# Fitting a minibinder to archaeal prefoldin beta

The target is the beta subunit of archaeal prefoldin, a chaperone that captures unfolded proteins. The site combines an exposed strand edge, the hairpin it belongs to, and the helices alongside.

Target sequence: MNEISPKLQNQIAQFQQLQQQLQTILSQKLQMEAQLREVENTLEELGKVTDDAPIYKNVGSLLIKATDKDSVVKEIEDDKETLEVRVKTLNRQEKQMRERYQSMQDQLQKALGGAGAPPGMN

Starting 72-residue minibinder: MDISVREVLRRFRETGSPADARRMLAALEEAADDPNAIIIIVDGDGQIAVLTPKENPEVFERLIAELRRRLR

Backbone model:
Amino acid sequence: MNEISPKLQNQIAQFQQLQQQLQTILSQKLQMEAQLREVENTLEELGKVTDDAPIYKNVGSLLIKATDKDSVVKEIEDDKETLEVRVKTLNRQEKQMRERYQSMQDQLQKALGGAGAPPGMN
Amino acid sequence: MDISVREVLRRFRETGSPADARRMLAALEEAADDPNAIIIIVDGDGQIAVLTPKENPEVFERLIAELRRRLR
């Protein structure tokens, strides 16, 4: 009577795996958003300097003086657009995973009677 | 701020020759002497950082000191 059925054990395990997957997506999203902020900060700093300011950019392990500001700005703007697309994709994936997480959490609450719910059901 | 130091130091391991190290040192010293200079670092994972002598003077000092130590 106090034993959890094999089916319920499998559902708890699936919920724990879903929690881990959601944490992975959230971590990836936060990292990508941080990269986007750094790209935006770089564009802001480039906007503060005069067009003749010395700009150095790495090529591998070397620092090379760039020939003009507009080339550097365009390269970084292209990087920004790529990151924006990636963040949008991660946002969509996170929303889908949160809906699945909530659905499985509700199923487990019903199966366990609301008392003794697994961790993460606060 | 110091996140960019780790990225630049990691790339120092990839500098294959004393000539490449001397060129990097010369570029860092040139940039450190110009308050309007800007350094942009993009790593292999696409992460970007920006350094300026005005906002990151300690980073420049550490990088220059490390390269001088390597070149003796």

The binder's first strand pairs with the target's backbone at Pro54, Tyr56 and Asn58. Its second helix covers target Tyr56, Leu62 and Leu63, while its second strand lies against the target helix around Thr42. Below, residues belong to the binder unless marked as the target's.

All structures and outcomes here are computed rather than measured, with each change judged from the predicted interface. Every trial modifies the running best, initially the starting design.

## The strands and the helix beside them

Trial 1 changes Glu14 to Phe, Ile39 to Gly and Val50 to Tyr. Glu14 grazes target Ser61, Ile39 rests on target Tyr56 and Leu63, and Val50 meets target Thr42 and Glu45. The combination is expected to reduce affinity sharply and is dropped. No reliable bound arrangement emerges, so there are no new contacts to inspect. Glycine may strip packing from the pairing strand and loosen it, while tyrosine may crowd the target helix.

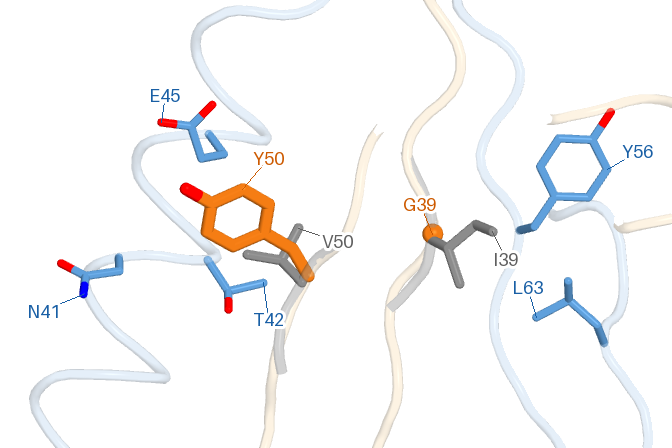
Val50 to Tyr and Ile39 to Gly near target Thr42, Glu45, Tyr56 and Leu63, with old side chains gray, new ones orange and target residues blue. Here and below, any dashes link polar atoms that lie close in one sampled model; the discussion ignores those that don't recur across predictions.

Trial 2 takes Ile38 to Leu and Gln47 to Arg. On the first strand, Ile38 lies against target Glu45, Leu46 and Ile55; on the second, Gln47 only brushes target Gln35. This pair is computed to be favorable and becomes the running best. Leu38 keeps the old contacts and reaches target Val49, while Arg47 lies along target Gln35 and forms a salt bridge with target Glu38. Fuller hydrophobic packing, charge pairing or both could explain the gain.

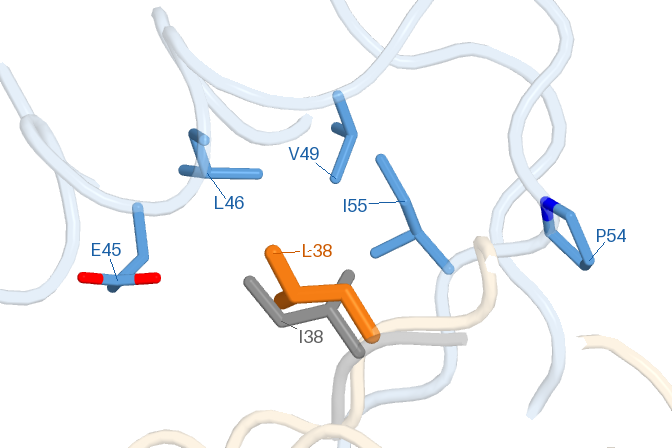
Ile38 to Leu among target Glu45, Leu46, Val49 and Ile55.

## Around the hairpin and along the strands

In trial 3, the replacements are Asp20 to Val and Asp45 to Gln. Asp20, on the second helix, hydrogen-bonds to target Ser61 and touches target Leu62; the loop residue Asp45 has a backbone hydrogen bond with target Gln35. Predicted affinity is essentially unchanged, and neither is kept. Val20 loses its hydrogen bond but retains both neighbors, and Gln45 preserves the backbone bond. The polar contact at position 20 therefore seems dispensable.

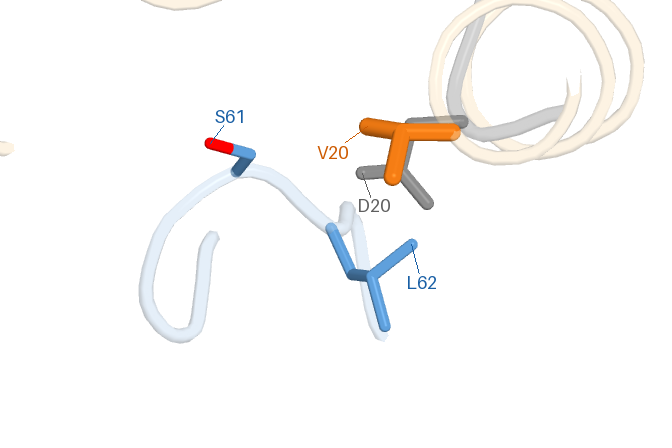
Asp20 to Val beside target Ser61 and Leu62.

Trial 4 changes Arg23 to Glu, Leu38 back to Ile and Ile48 to Pro. Arg23 leans on target Leu62, Leu38 sits by target Leu46 and Val49, and Ile48 covers target Glu38, Val39 and Thr42. The set is computed to be neutral, so the running best stands. Glu23 hardly reaches the target, and Pro48, lacking an amide hydrogen, loses the backbone bond to target Glu38. Ile38 now touches target Val49 too, so that contact does not require leucine.

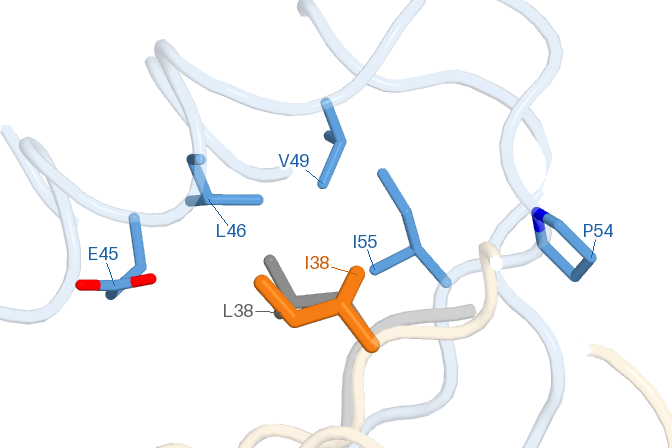
Leu38 to Ile with target Glu45, Leu46, Val49 and Ile55.

Trial 5 combines Phe12 to Tyr, Met24 to Thr and Ile48 to Met. Phe12, on the first helix, has no consistent contact; Met24, on the second, skims target Ser61; and Ile48 rests against the target helix. These replacements are expected to enhance affinity, and all carry forward. Thr24 hydrogen-bonds to the backbone of target Ser61, Met48 reaches target Ile76, and Tyr12 lightly touches the hairpin. A short polar side chain meeting exposed backbone is one plausible benefit. The gain comes despite the loss of Glu30's salt bridge with target Lys65.

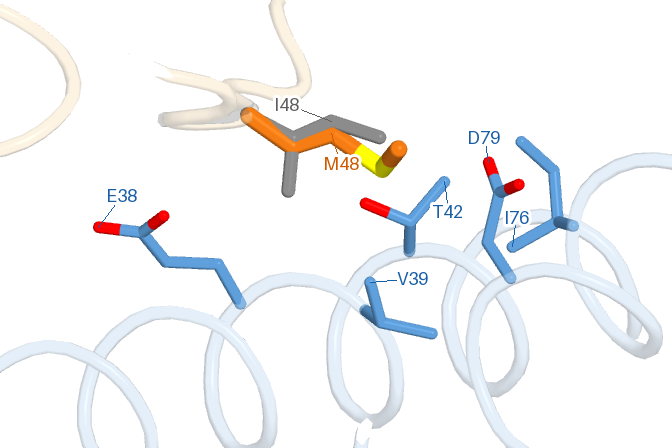
Ile48 to Met amid target Glu38, Val39, Thr42 and Ile76.

## Both faces of the target's edge strand

Trial 6 switches Arg23 to Lys and Ala37 to Leu. Arg23 contacts target Leu62, while Ala37, in the loop before the first strand, just reaches target Pro54 and Tyr56. The pair is computed to be unfavorable and is set aside. Lys23 keeps its contact. Leu37 settles on target Tyr56, but that tyrosine loses its hydrogen bond with Glu30 and its packing with Ile39, suggesting that the added bulk disturbs existing partners.

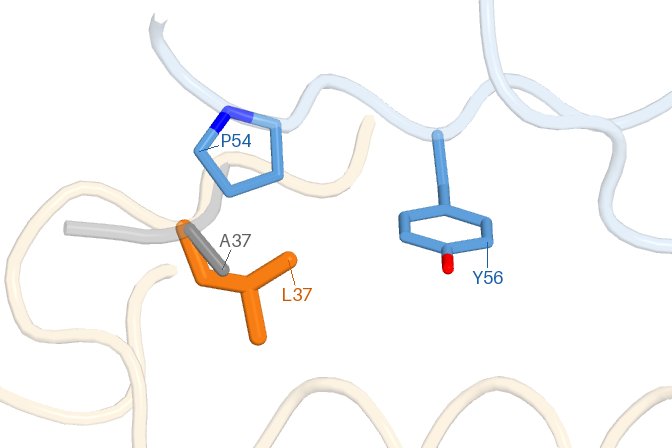
Ala37 to Leu next to target Pro54 and Tyr56.

Trial 7 changes Arg11 to Pro, Leu28 to Gln and Ile40 to Leu. Arg11 has no regular target partner, Leu28 covers target Leu63, and Ile40 projects from the first strand toward target Thr42, Leu46 and Lys57. Reduced affinity is expected, and the running best stays. Gln28 largely loses its contact, and Leu40 trades target Thr42 and Leu46 for Ile76. Poorer hydrophobic packing is a likely cost, though proline could also disrupt the first helix.

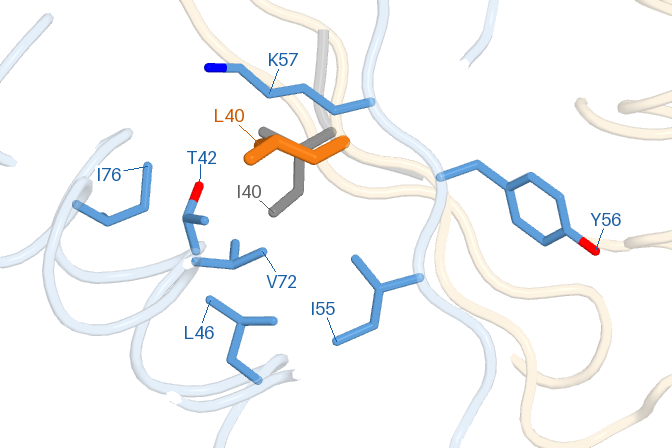
Ile40 to Leu among target Thr42, Leu46, Lys57 and Ile76.

Trial 8 takes Ile40 to Tyr and Met48 to Leu. Both old side chains touch target Thr42, and Met48 also meets target Val39 and Ile76. The computed effect is unfavorable, so neither is retained. Tyr40 reaches target Val72 and Ile76 and hydrogen-bonds to target Glu75, but gives up target Thr42 and Leu46 and the backbone bond with target Asn58. Leu48 falls short of target Ile76. The ring may be too large to fit without disturbing the strand pairing.

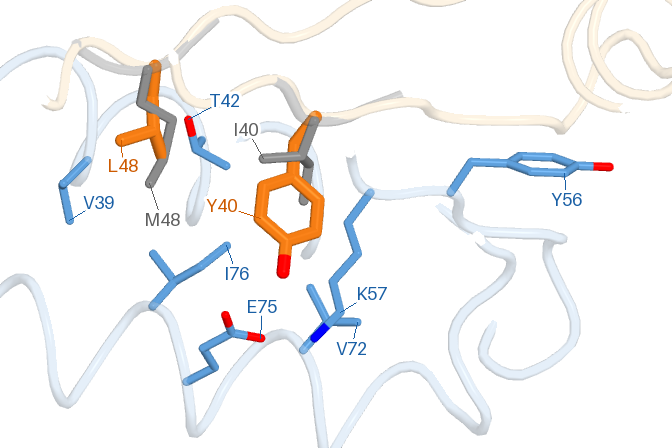
Ile40 to Tyr and Met48 to Leu near target Val39, Thr42, Lys57, Glu75 and Ile76.

Trial 9 introduces Glu30 to Tyr, Ala31 to Phe and Ala37 to Tyr. The old residues surround target Tyr56: Glu30 hydrogen-bonds to it, Ala31 sits against it and Ala37 brushes it. This set is computed to be strongly unfavorable and is discarded. The binder can no longer be placed with confidence. Probably the space around the target's tyrosine cannot hold so many rings, although no single replacement can be blamed.

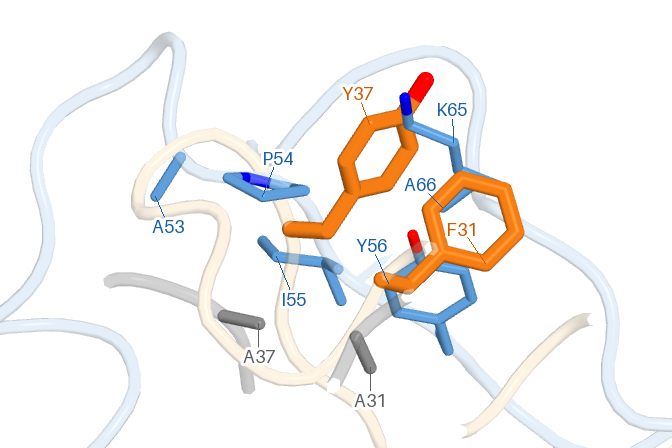
Ala37 to Tyr and Ala31 to Phe, laid onto the earlier design's pose, near target Pro54, Tyr56 and Lys65.

Trial 10 changes Ala31 to Gly and Asp34 to Ser. Ala31 touches target Tyr56, and Asp34, in the following loop, touches target Pro54. The pair is expected to reduce affinity and is not kept. Ser34 holds its contact, but Gly31 scarcely meets the tyrosine. Losing alanine's methyl group may cost both packing and helix stability.

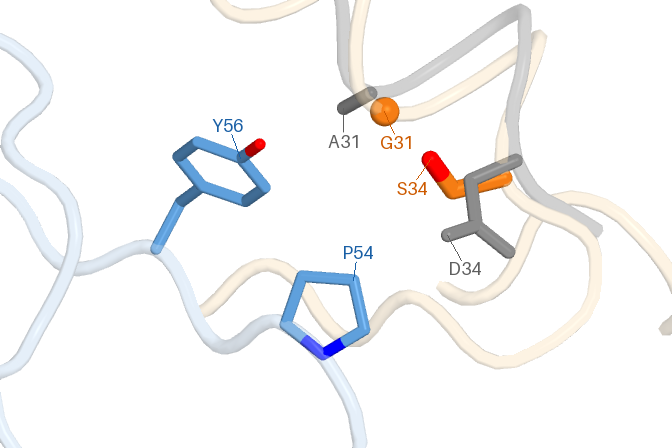
Asp34 to Ser and Ala31 to Gly beside target Pro54 and Tyr56.

Trial 11 brings Ala27 to Ser, Asp34 to Phe and Leu38 to Met. Ala27 lies over target Tyr56 and Leu63, Asp34 by target Pro54, and Leu38 against target Glu45, Leu46, Val49 and Ile55. Little change in affinity is expected, and the running best is unaltered. Ser27 adds a hydrogen bond to the backbone of target Leu63, Phe34 stays on the proline, and Met38 loses target Ile55. Small gains and losses may cancel.

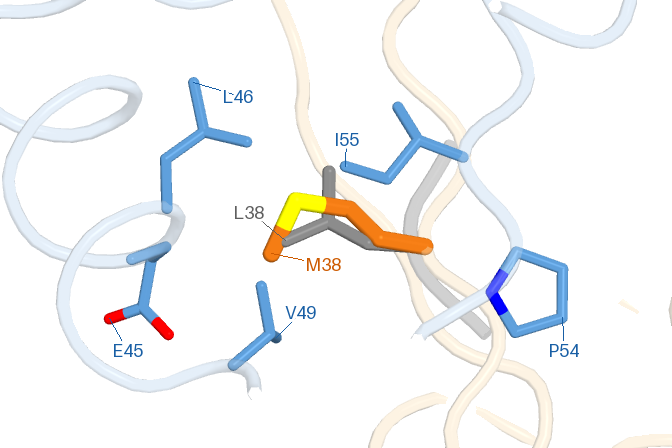
Leu38 to Met with target Glu45, Leu46, Val49 and Ile55.

## The hairpin turn

Trial 12 changes Arg11 to Glu, Tyr12 to Trp and Ile39 to Val. Arg11 makes no lasting contact, Tyr12 grazes target Ser61 and Leu63, and Ile39 covers target Tyr56 and Leu63. Computed to be favorable, this variant becomes the running best. Trp12 lies against target Asn58 and Ser61 and hydrogen-bonds to the backbone of target Gly60, while Thr24 gains a bond to the backbone of target Leu63. Val39 keeps the same partners, and Glu11 stays off the interface. Tryptophan's broad ring and hydrogen-bond donor plausibly suit the turn, though its contribution is not isolated.

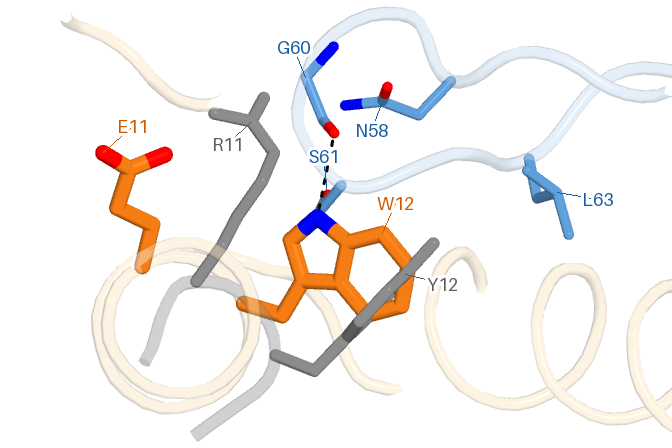
Tyr12 to Trp and Arg11 to Glu, shown with target Asn58, Gly60, Ser61 and Leu63.

Trial 13 takes Thr24 to Asp and Ala37 to Ser. Thr24 bonds to the target backbone at Ser61 and Leu63, and Ala37 skims target Pro54 and Tyr56. Expected affinity stays about level, and neither replacement is adopted. Asp24 keeps the bond to target Leu63, loses the other and touches target Leu62; Ser37 settles against target Pro54. Another short polar residue can apparently serve at position 24.

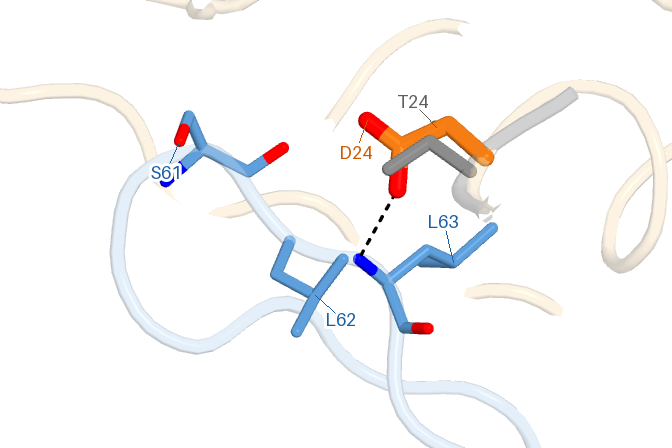
Thr24 to Asp alongside target Ser61, Leu62 and Leu63.

## The hairpin face and the flanking helix

Trial 14 combines Ala27 to Phe, Arg47 to Phe and Val50 to Leu. Ala27 faces target Tyr56 and Leu63, Arg47 pairs with target Glu38, and Val50 meets target Thr42 and Glu45. The set is expected to reduce affinity and is dropped. Phe27 extends to target Lys65 and Leu50 keeps its neighbors, but target Glu38 loses both the salt bridge and its backbone bond with Met48. Leaving that acid without these partners is a plausible cause.

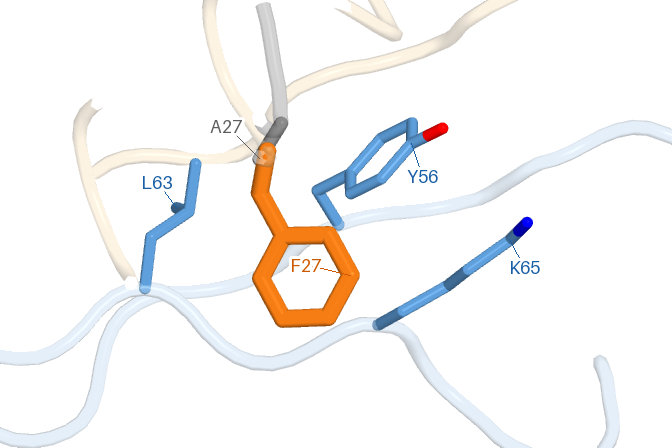
Ala27 to Phe near target Tyr56, Leu63 and Lys65.

Trial 15 changes Arg23 to Tyr and Val50 to Ile. Arg23 rests on target Leu62, and Val50 on target Thr42 and Glu45. The computed effect is negligible, leaving the running best in place. Both new side chains keep the old partners, which suggests that these positions tolerate some variety.

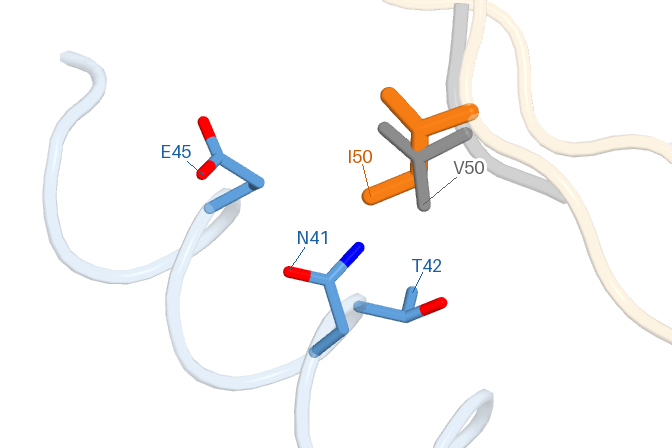
Val50 to Ile beside target Asn41, Thr42 and Glu45.

In trial 16, the replacements are Asn36 to Gly and Leu38 to Tyr. The loop residue Asn36 lightly touches target Val49, Ala53 and Pro54, while Leu38 nestles among target Glu45, Leu46, Val49 and Ile55. The result is computed to be unfavorable, and both are discarded. Tyr38 preserves the backbone pairing, but its packing shrinks to target Val49. The ring probably fits this recess poorly, and glycine may also loosen the loop.

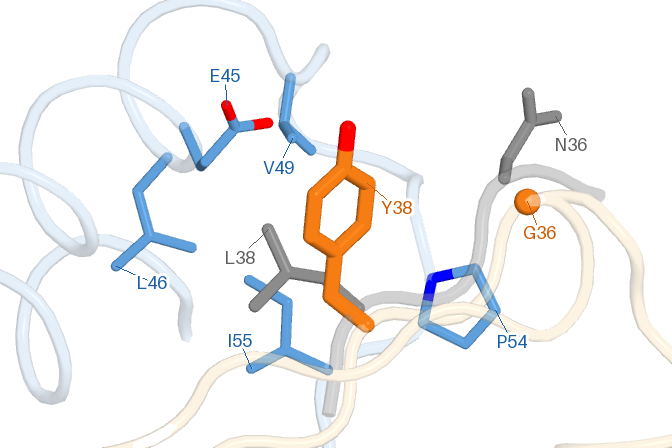
Leu38 to Tyr and Asn36 to Gly with target Glu45, Leu46, Val49, Pro54 and Ile55.

Trial 17 changes Trp12 to Met, Ala27 to Phe and Val50 to Thr. Trp12 holds the hairpin turn, Ala27 covers target Tyr56 and Leu63, and Val50 touches target Thr42 and Glu45. No appreciable shift in affinity is expected, so none is kept. Met12 loses the bond to target Gly60 but gains target Leu63, Phe27 adds target Ile64 and Lys65, and Thr50 retains its neighbors. Phe27 is tolerated here, hinting that trial 14's loss arises from its other replacements.

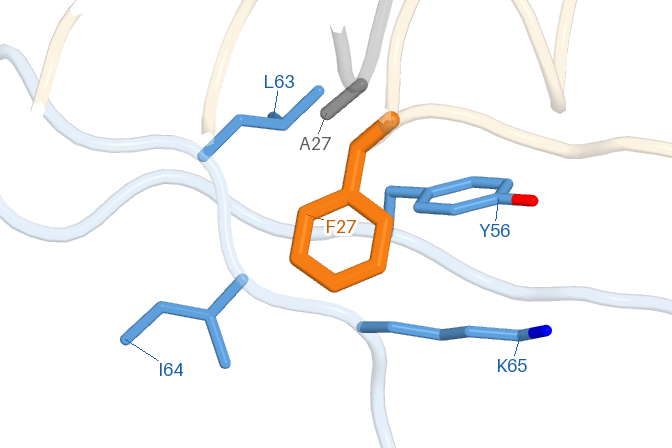
Ala27 to Phe among target Tyr56, Leu63, Ile64 and Lys65.

## The whole interface

The overall best is the design from trial 12, which is expected to have greatly enhanced affinity over the start. It carries Glu11, Trp12, Thr24, Leu38, Val39, Arg47 and Met48.

Final sequence: MDISVREVLREWRETGSPADARRTLAALEEAADDPNALVIIVDGDGRMAVLTPKENPEVFERLIAELRRRLR

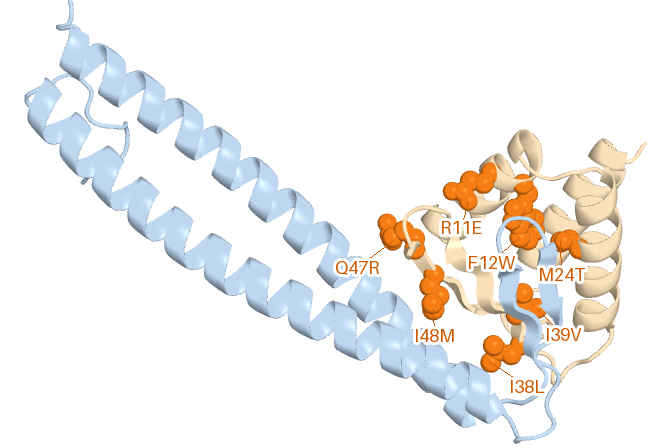
The final complex, with the target pale blue, the binder pale orange and side chains that differ from the start as orange spheres.

The predictions favor a binder strand paired with the target's backbone from Pro54 to Asn58 and lined with aliphatic side chains: Leu or a similar residue at 38, Val or Ile at 39, and Ile at 40. Along the target helix, they favor Arg47 opposite target Glu38, with Met48 and a modest, branched residue at 50 around target Thr42.

Over the hairpin, the favored design places a large residue such as Trp at 12, a short hydrogen-bonding one at 24, Leu28 on target Leu63, and Glu30 and Ala31 against target Tyr56. Positions 20, 23, 27 and 34 appear more permissive.

Because the replacements come in groups, the cautions are inferences. The predictions argue against tyrosine at 38 or 40, bulk at 31 or 37, glycine at 31 or 39, and giving up the charge pair at 47.